Mutational analysis of a helical minibinder against a bacterial MOSC domain-containing protein

The starting design is a 64-residue minibinder that lays two helices against a bacterial MOSC domain-containing protein, of which the sequence below may be a single domain. All structures and changes in binding described here are predicted, not measured.

Target: MDPSLLQINQKPKSKGKPGLPKTSTDYAIVSKQGLENDFNNFRSFKKKNDPNMALMLLSYDIIKNLNIEGWPVQPGDLGENLTFNNIDYSKFSPLQQYRVGEIEMEISFICDPCMTLKHLPYIGNEKVKDFIKTLVGRRGWYARVLKPGKIRKGDLLKKI

Starting design: MSEEEREELRDRMMDLMRRFARRLRRRLRRRGFGDPEAQIIINIVMSRLYRIFRRIEDRLEELR

In silico complex, binder last:
Amino acid sequence: MDPSLLQINQKPKSKGKPGLPKTSTDYAIVSKQGLENDFNNFRSFKKKNDPNMALMLLSYDIIKNLNIEGWPVQPGDLGENLTFNNIDYSKFSPLQQYRVGEIEMEISFICDPCMTLKHLPYIGNEKVKDFIKTLVGRRGWYARVLKPGKIRKGDLLKKI
Amino acid sequence: MSEEEREELRDRMMDLMRRFARRLRRRLRRRGFGDPEAQIIINIVMSRLYRIFRRIEDRLEELR
Repeated sequence: MDPSLLQINQKPKSKGKPGLPKTSTDYAIVSKQGLENDFNNFRSFKKKNDPNMALMLLSYDIIKNLNIEGWPVQPGDLGENLTFNNIDYSKFSPLQQYRVGEIEMEISFICDPCMTLKHLPYIGNEKVKDFIKTLVGRRGWYARVLKPGKIRKGDLLKKI
Repeated sequence: MSEEEREELRDRMMDLMRRFARRLRRRLRRRGFGDPEAQIIINIVMSRLYRIFRRIEDRLEELR
């Protein structure tokens, strides 16, 4: 099975406060700053739209592994914009470049887990420290956008 | 820095990071880390090296 875009996740400003949970969409427009309809205060204000953090990616194998460990994670719950199927998270490495639909992107660095995950209904204040601890090194990857464009659910992830 | 020089620097850095990751994995295996644990450590180290590379790139552009 070829790697493909399983789900596109975003939190529009019209949906209220920034952060989690994100909702899925079949289609998105991507700029150098990330998904145009994704509201993320951390990247916008604290990191000043760092181009190396434009997109957040996650392979679905991490979600499956977390489910086996007893965490009922669903695509988008970890704050990733793009959930990819049929690729191990171990395949991603900094500086790799990929095409997805019309866009081209470069893997930058691993996402550190943070306290905003306490807002997931199955986590809360009591479990967030344990959840953050288990996510170190496997929460997902940031990527910078090399070529803007449109993406759709089902687009192939192709290394270039 | 020309676009060609930038591309060459990126390619050289990717090669160095790939070779370092292989050496790091071998050392972790010798110390008894399983493959999943080793990959977590490698991801963190490679991410830190990437950030250093990007800071060096930015600095070189400023010094031109």

On binder helix 1, R10, M13 and M14 gather around target L95, and M17 rests on target P94. Helix 2 runs from Q39, beside target Y89 and S90, through N43, S47 and Y50, which cover target S108 to I110, to R54, which pairs with target E106. Each variant is compared with the best design so far, termed the reference, which is initially the starting design. All mutations are in the binder.

1. I44Y leaves predicted binding about the same. On helix 2, isoleucine contacts only target G137, whereas tyrosine also reaches I110 and V136 and hydrogen-bonds to D112 and the G137 backbone. The contacts do not explain why this brings no gain, and I44 stays.

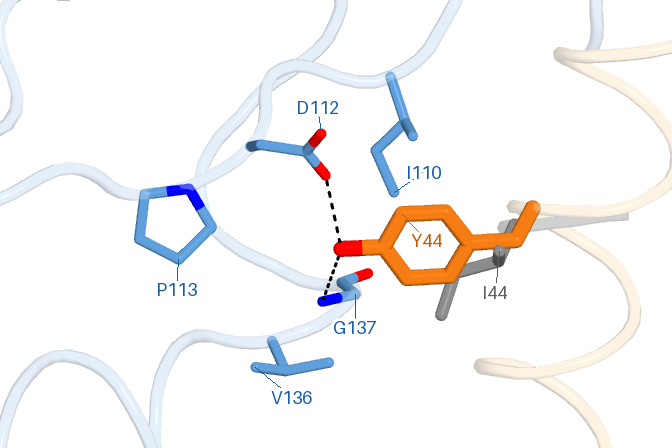
I44Y is shown with the old side chain in gray, the new one in orange, and target I110, D112, V136 and G137 in blue. Only one of the repeated predictions is pictured each time, with dashes for its possible hydrogen bonds; the discussion ignores those that don't recur across predictions.

2. R10L, I40M and R51Q together rank far worse, and the binder cannot be placed reliably. In the reference, R10 forms a salt bridge with target E106 and a hydrogen bond to the L95 backbone, I40 grazes target V136 and G137, and R51 lies against target F109. Leucine cannot supply the polar bonds of R10, a plausible cause that this combination does not isolate.

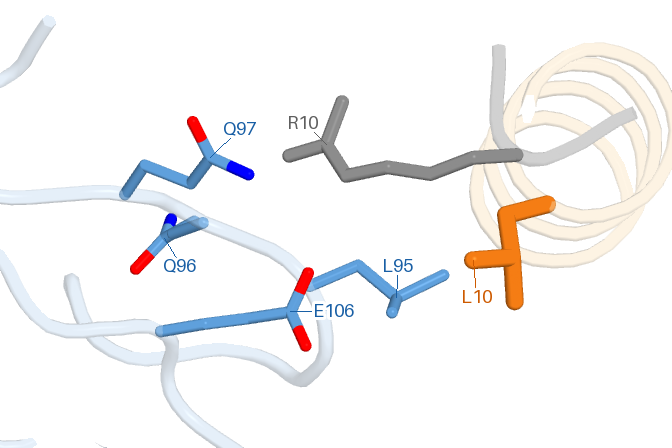
R10L is shown beside target L95, Q96, Q97 and E106.

3. R51Y is disfavored by the calculation. The helix 2 arginine rests against target F109, while tyrosine finds no lasting partner. A long, flexible side chain may reach this ring more easily than a rigid aromatic one.

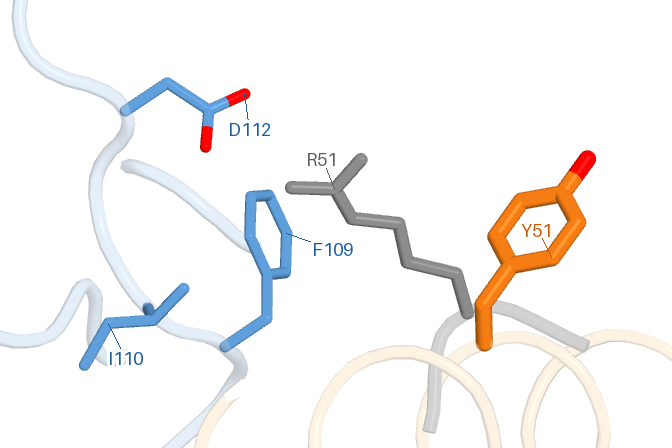
R51Y is shown near target F109, I110 and D112.

4. S47Y makes predicted binding much weaker. Serine, midway along helix 2, fits against target F109 and I110 and hydrogen-bonds to the I110 backbone. With tyrosine, no dependable binding mode emerges, suggesting that the helix lies too close to the target here to admit a ring.

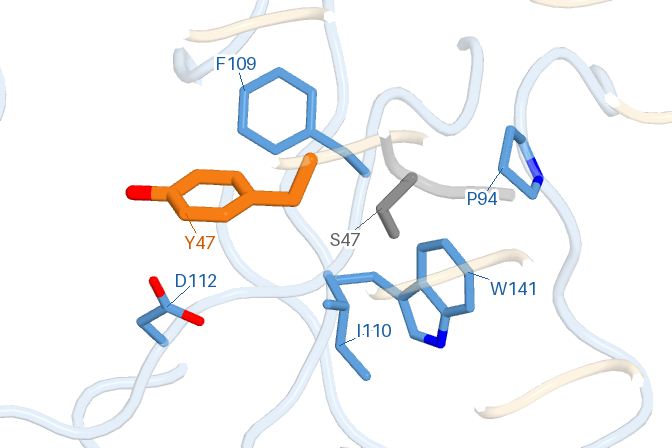
S47Y is shown among target P94, F109, I110 and W141.

5. The combination of I44L, S47D and F53M is strongly disfavored. The original helix 2 residues meet target G137, the F109–I110 segment and L95, respectively, but the variant's placement is uncertain. Aspartate may bury a charge where a neutral hydroxyl met the backbone, although the other mutations could contribute.

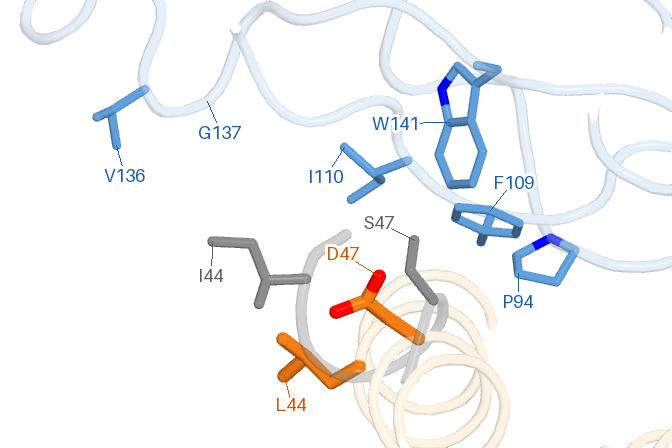
S47D and I44L are shown with target F109, I110, V136 and G137.

6. S47W ranks far worse. The calculation yields no trustworthy complex in place of the one in which serine bonds to target I110. As with tyrosine, excess bulk and loss of the short hydrogen-bonding side chain are the likely reasons.

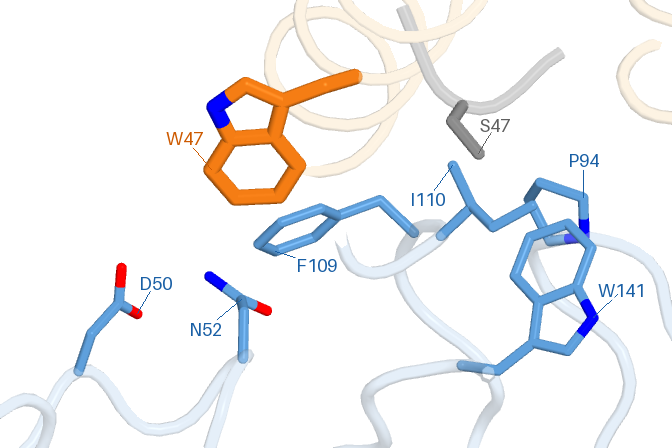
S47W is shown with target N52, P94, F109, I110 and W141.

7. Q39W weakens predicted binding. Glutamine, early in helix 2, contacts target Y89 and S90, whereas tryptophan keeps only S90, and binder I44 loses target G137. The large ring may keep this end of the helix from seating closely.

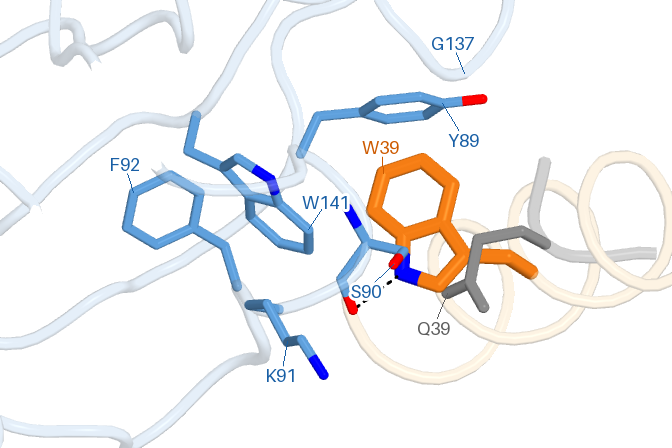
Q39W is shown near target Y89, S90, G137 and W141.

8. With Q39M, M46V and S47I, the design ranks far worse. The replaced residues cover target Y89 and S90, P94, and the F109–I110 segment, and the variant's docking is too uncertain to assign new contacts. Isoleucine adds bulk and removes the hydroxyl at position 47, which fits the earlier losses, but its share cannot be separated.

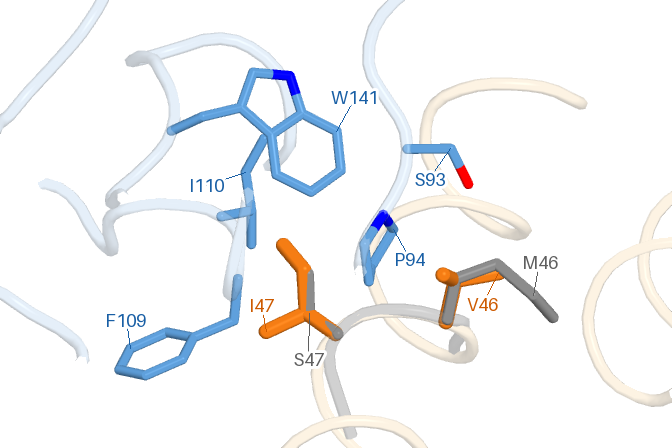
S47I and M46V are laid onto the earlier design's pose, beside target S93, P94, F109, I110 and W141.

9. M14A is favored by the calculation, and the variant becomes the reference. Alanine on helix 1 still contacts target L95, as methionine did, and binder Y50 gains packing against target N52. A methyl group appears sufficient here and may let the helices settle more comfortably.

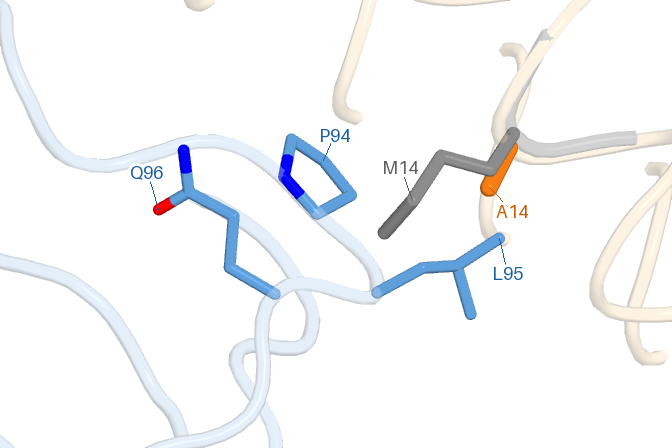
M14A is shown beside target P94, L95 and Q96.

10. R18S ranks about level with the reference and is not retained. Neither residue makes a persistent target contact from this helix 1 position, consistent with the lack of effect.

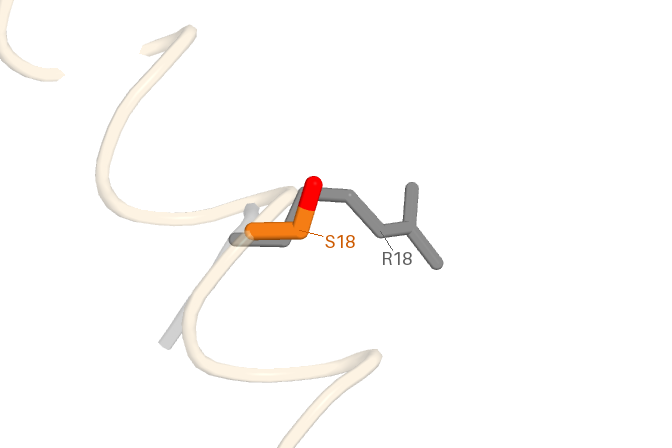
R18S is shown with no target residue close enough to be drawn.

11. R10H, M17V and Q39M together give much weaker predicted binding. H10 only brushes target L95 and E106, without arginine's hydrogen bond and salt bridge, and V17 skims target S93 and P94 where methionine packed against P94 and L95. M39 contacts target Y89 as well as S90, but binder R54 loses its salt bridge to E106, and Y50 its packing on N52. The shorter helix 1 side chains seem the likelier cause, though neither is tested alone.

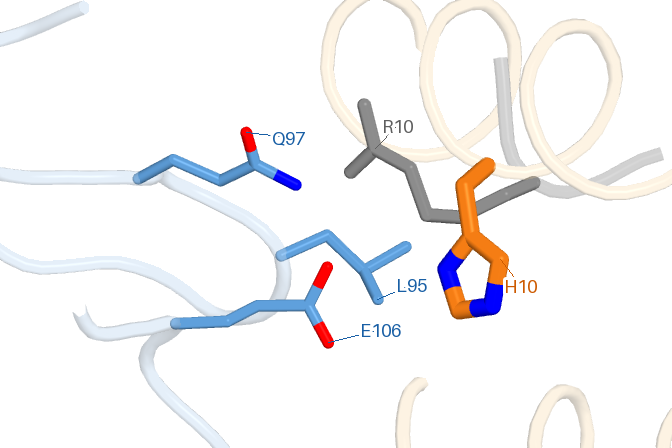
R10H is shown with target L95, Q97 and E106.

12. M17I ranks worse. Methionine spans target P94 and L95, while isoleucine scarcely reaches L95, and a new contact between binder I40 and target V136 does not compensate. In this reference, the branched side chain seems too short to bridge the gap from helix 1.

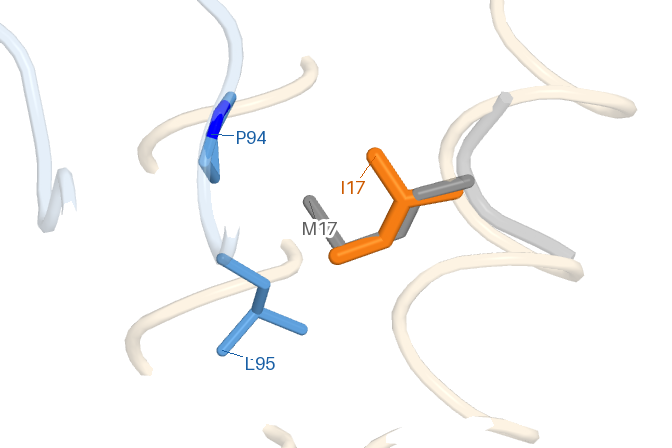
M17I is shown beside target P94 and L95.

13. S47L is heavily disfavored. Leucine retains target F109 but loses the packing and hydrogen bond at I110, and the binder shifts. Binder Q39 moves from target S90 to V136 and G137, and binder R18 meets target S93, while the R10 salt bridge to target E106 and the N43 bond to the target G137 backbone break. Bulk at position 47 apparently displaces both helices.

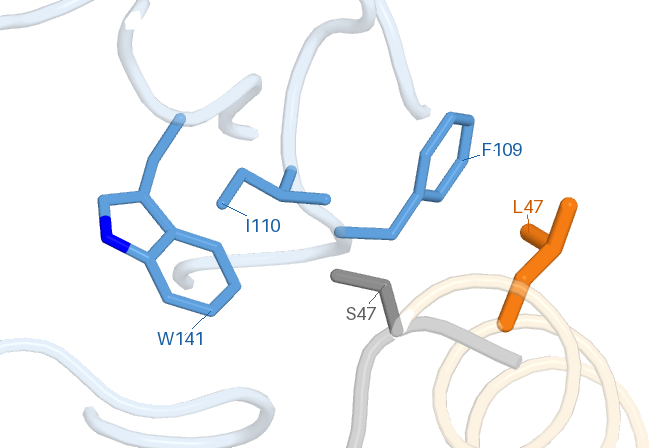
S47L is shown with target F109, I110 and W141.

14. I40S strengthens predicted binding and joins M14A in the reference. Isoleucine makes only glancing contact with the target loop at V136 and G137, whereas serine hydrogen-bonds to the V136 backbone and sits against G137. Exposed backbone probably suits a small hydroxyl on helix 2 better than a hydrocarbon.

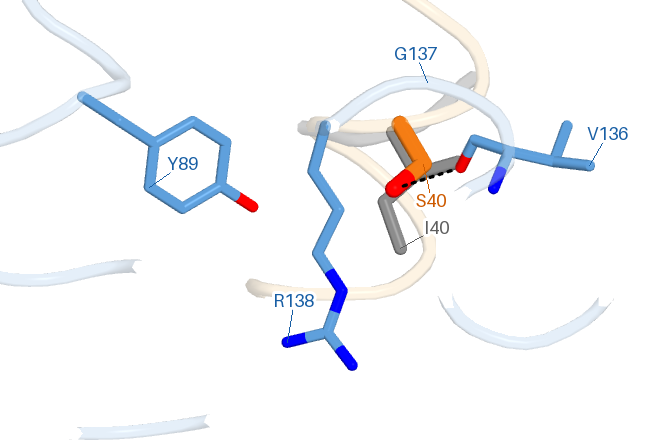
I40S is shown near target Y89, V136, G137 and R138.

15. M17I, P36I and E37D together rank better, and all are carried forward. I17 keeps methionine's contact with target P94. On helix 2, I36 reaches target R138 where proline had no stable partner, position 37 remains out of contact, and M46 gains target S93 and W141. Since M17I alone was disfavored in an earlier reference, the new packing at position 36 is an appealing explanation, but no variant isolates it.

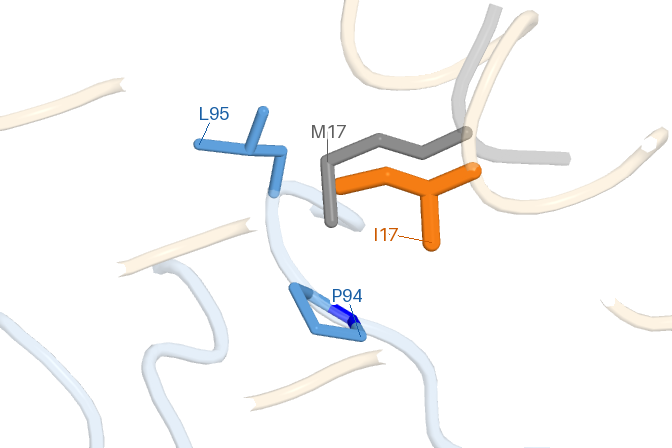
M17I is shown with target P94 and L95.

16. E57L is favored and enters the reference. Glutamate, late in helix 2, has no regular target contact, and leucine only grazes target L95. Binder R10 gains target Q97, while M13 loses its packing on target L95, and Y50 on target N52. A nonpolar neighbor may suit L95 better than a charge, but the contacts do not clearly account for the gain.

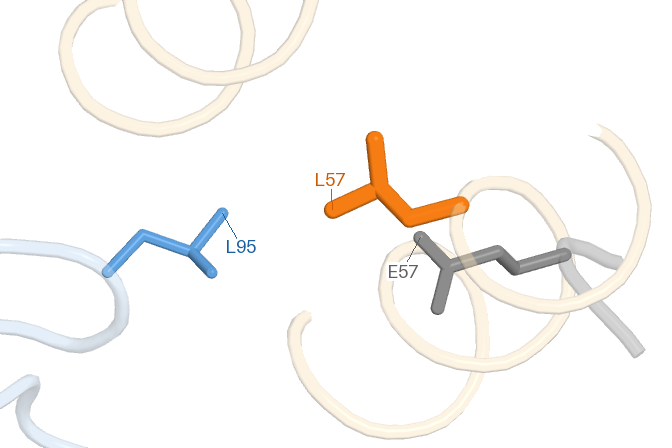
E57L is shown near target L95.

17. R10K leaves the ranking essentially unchanged, so arginine stays. Lysine preserves the packing on target L95 and the salt bridge to E106, but loses the L95 backbone bond and the Q97 contact. Binder Y50 also loses a hydrogen bond to target S108. The result suggests that a long, positive side chain matters more here than arginine's additional contacts.

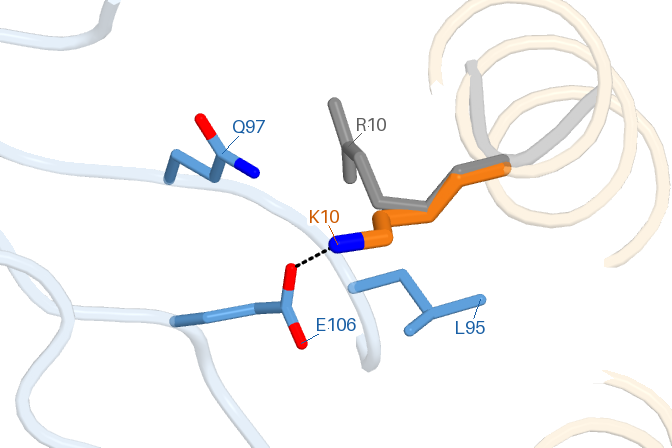
R10K is shown with target L95, Q97 and E106.

The best design overall is variant 16, which carries M14A, M17I, P36I, E37D, I40S and E57L. It ranks far better than the starting design, and its interface is predicted with confidence.

Final design: MSEEEREELRDRMADLIRRFARRLRRRLRRRGFGDIDAQSIINIVMSRLYRIFRRILDRLEELR

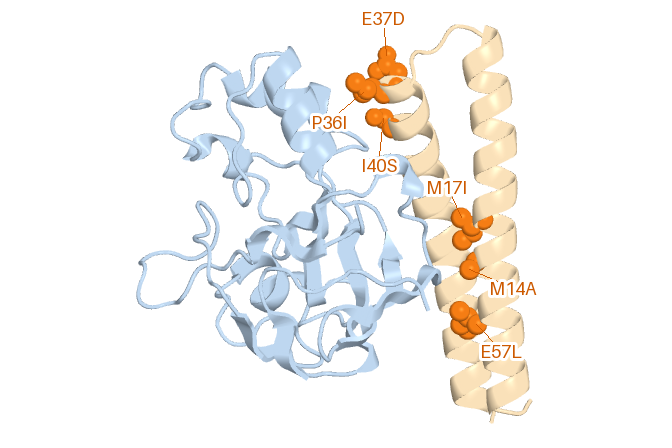
The final complex is shown with the target in pale blue, the binder in pale orange, and side chains that differ from the start as orange spheres.

Against this target, the predictions favor small polar side chains where helix 2 meets loop backbone. Binder S40, N43 and S47 hydrogen-bond to target V136, G137 and I110, respectively. Position 47 is especially sensitive: tyrosine, tryptophan and leucine are each strongly disfavored, as are the combinations containing aspartate or isoleucine.

Around target P94 and L95, the predictions favor a largely nonpolar surface formed by binder A14, I17, M46, Y50 and F53, with L57 at its edge. Alanine is preferred to methionine at position 14, whereas isoleucine at 17 is supported only alongside other changes. Binder I36 extends the packing to target R138.

Target E106 is best matched in the calculation by long, positive side chains, namely arginine or lysine at binder position 10 together with R54. The changes to avoid are added bulk at position 47 and aromatic replacements such as Q39W and R51Y. Removing the charge at position 10 also appears costly, though that evidence comes only from combined mutations.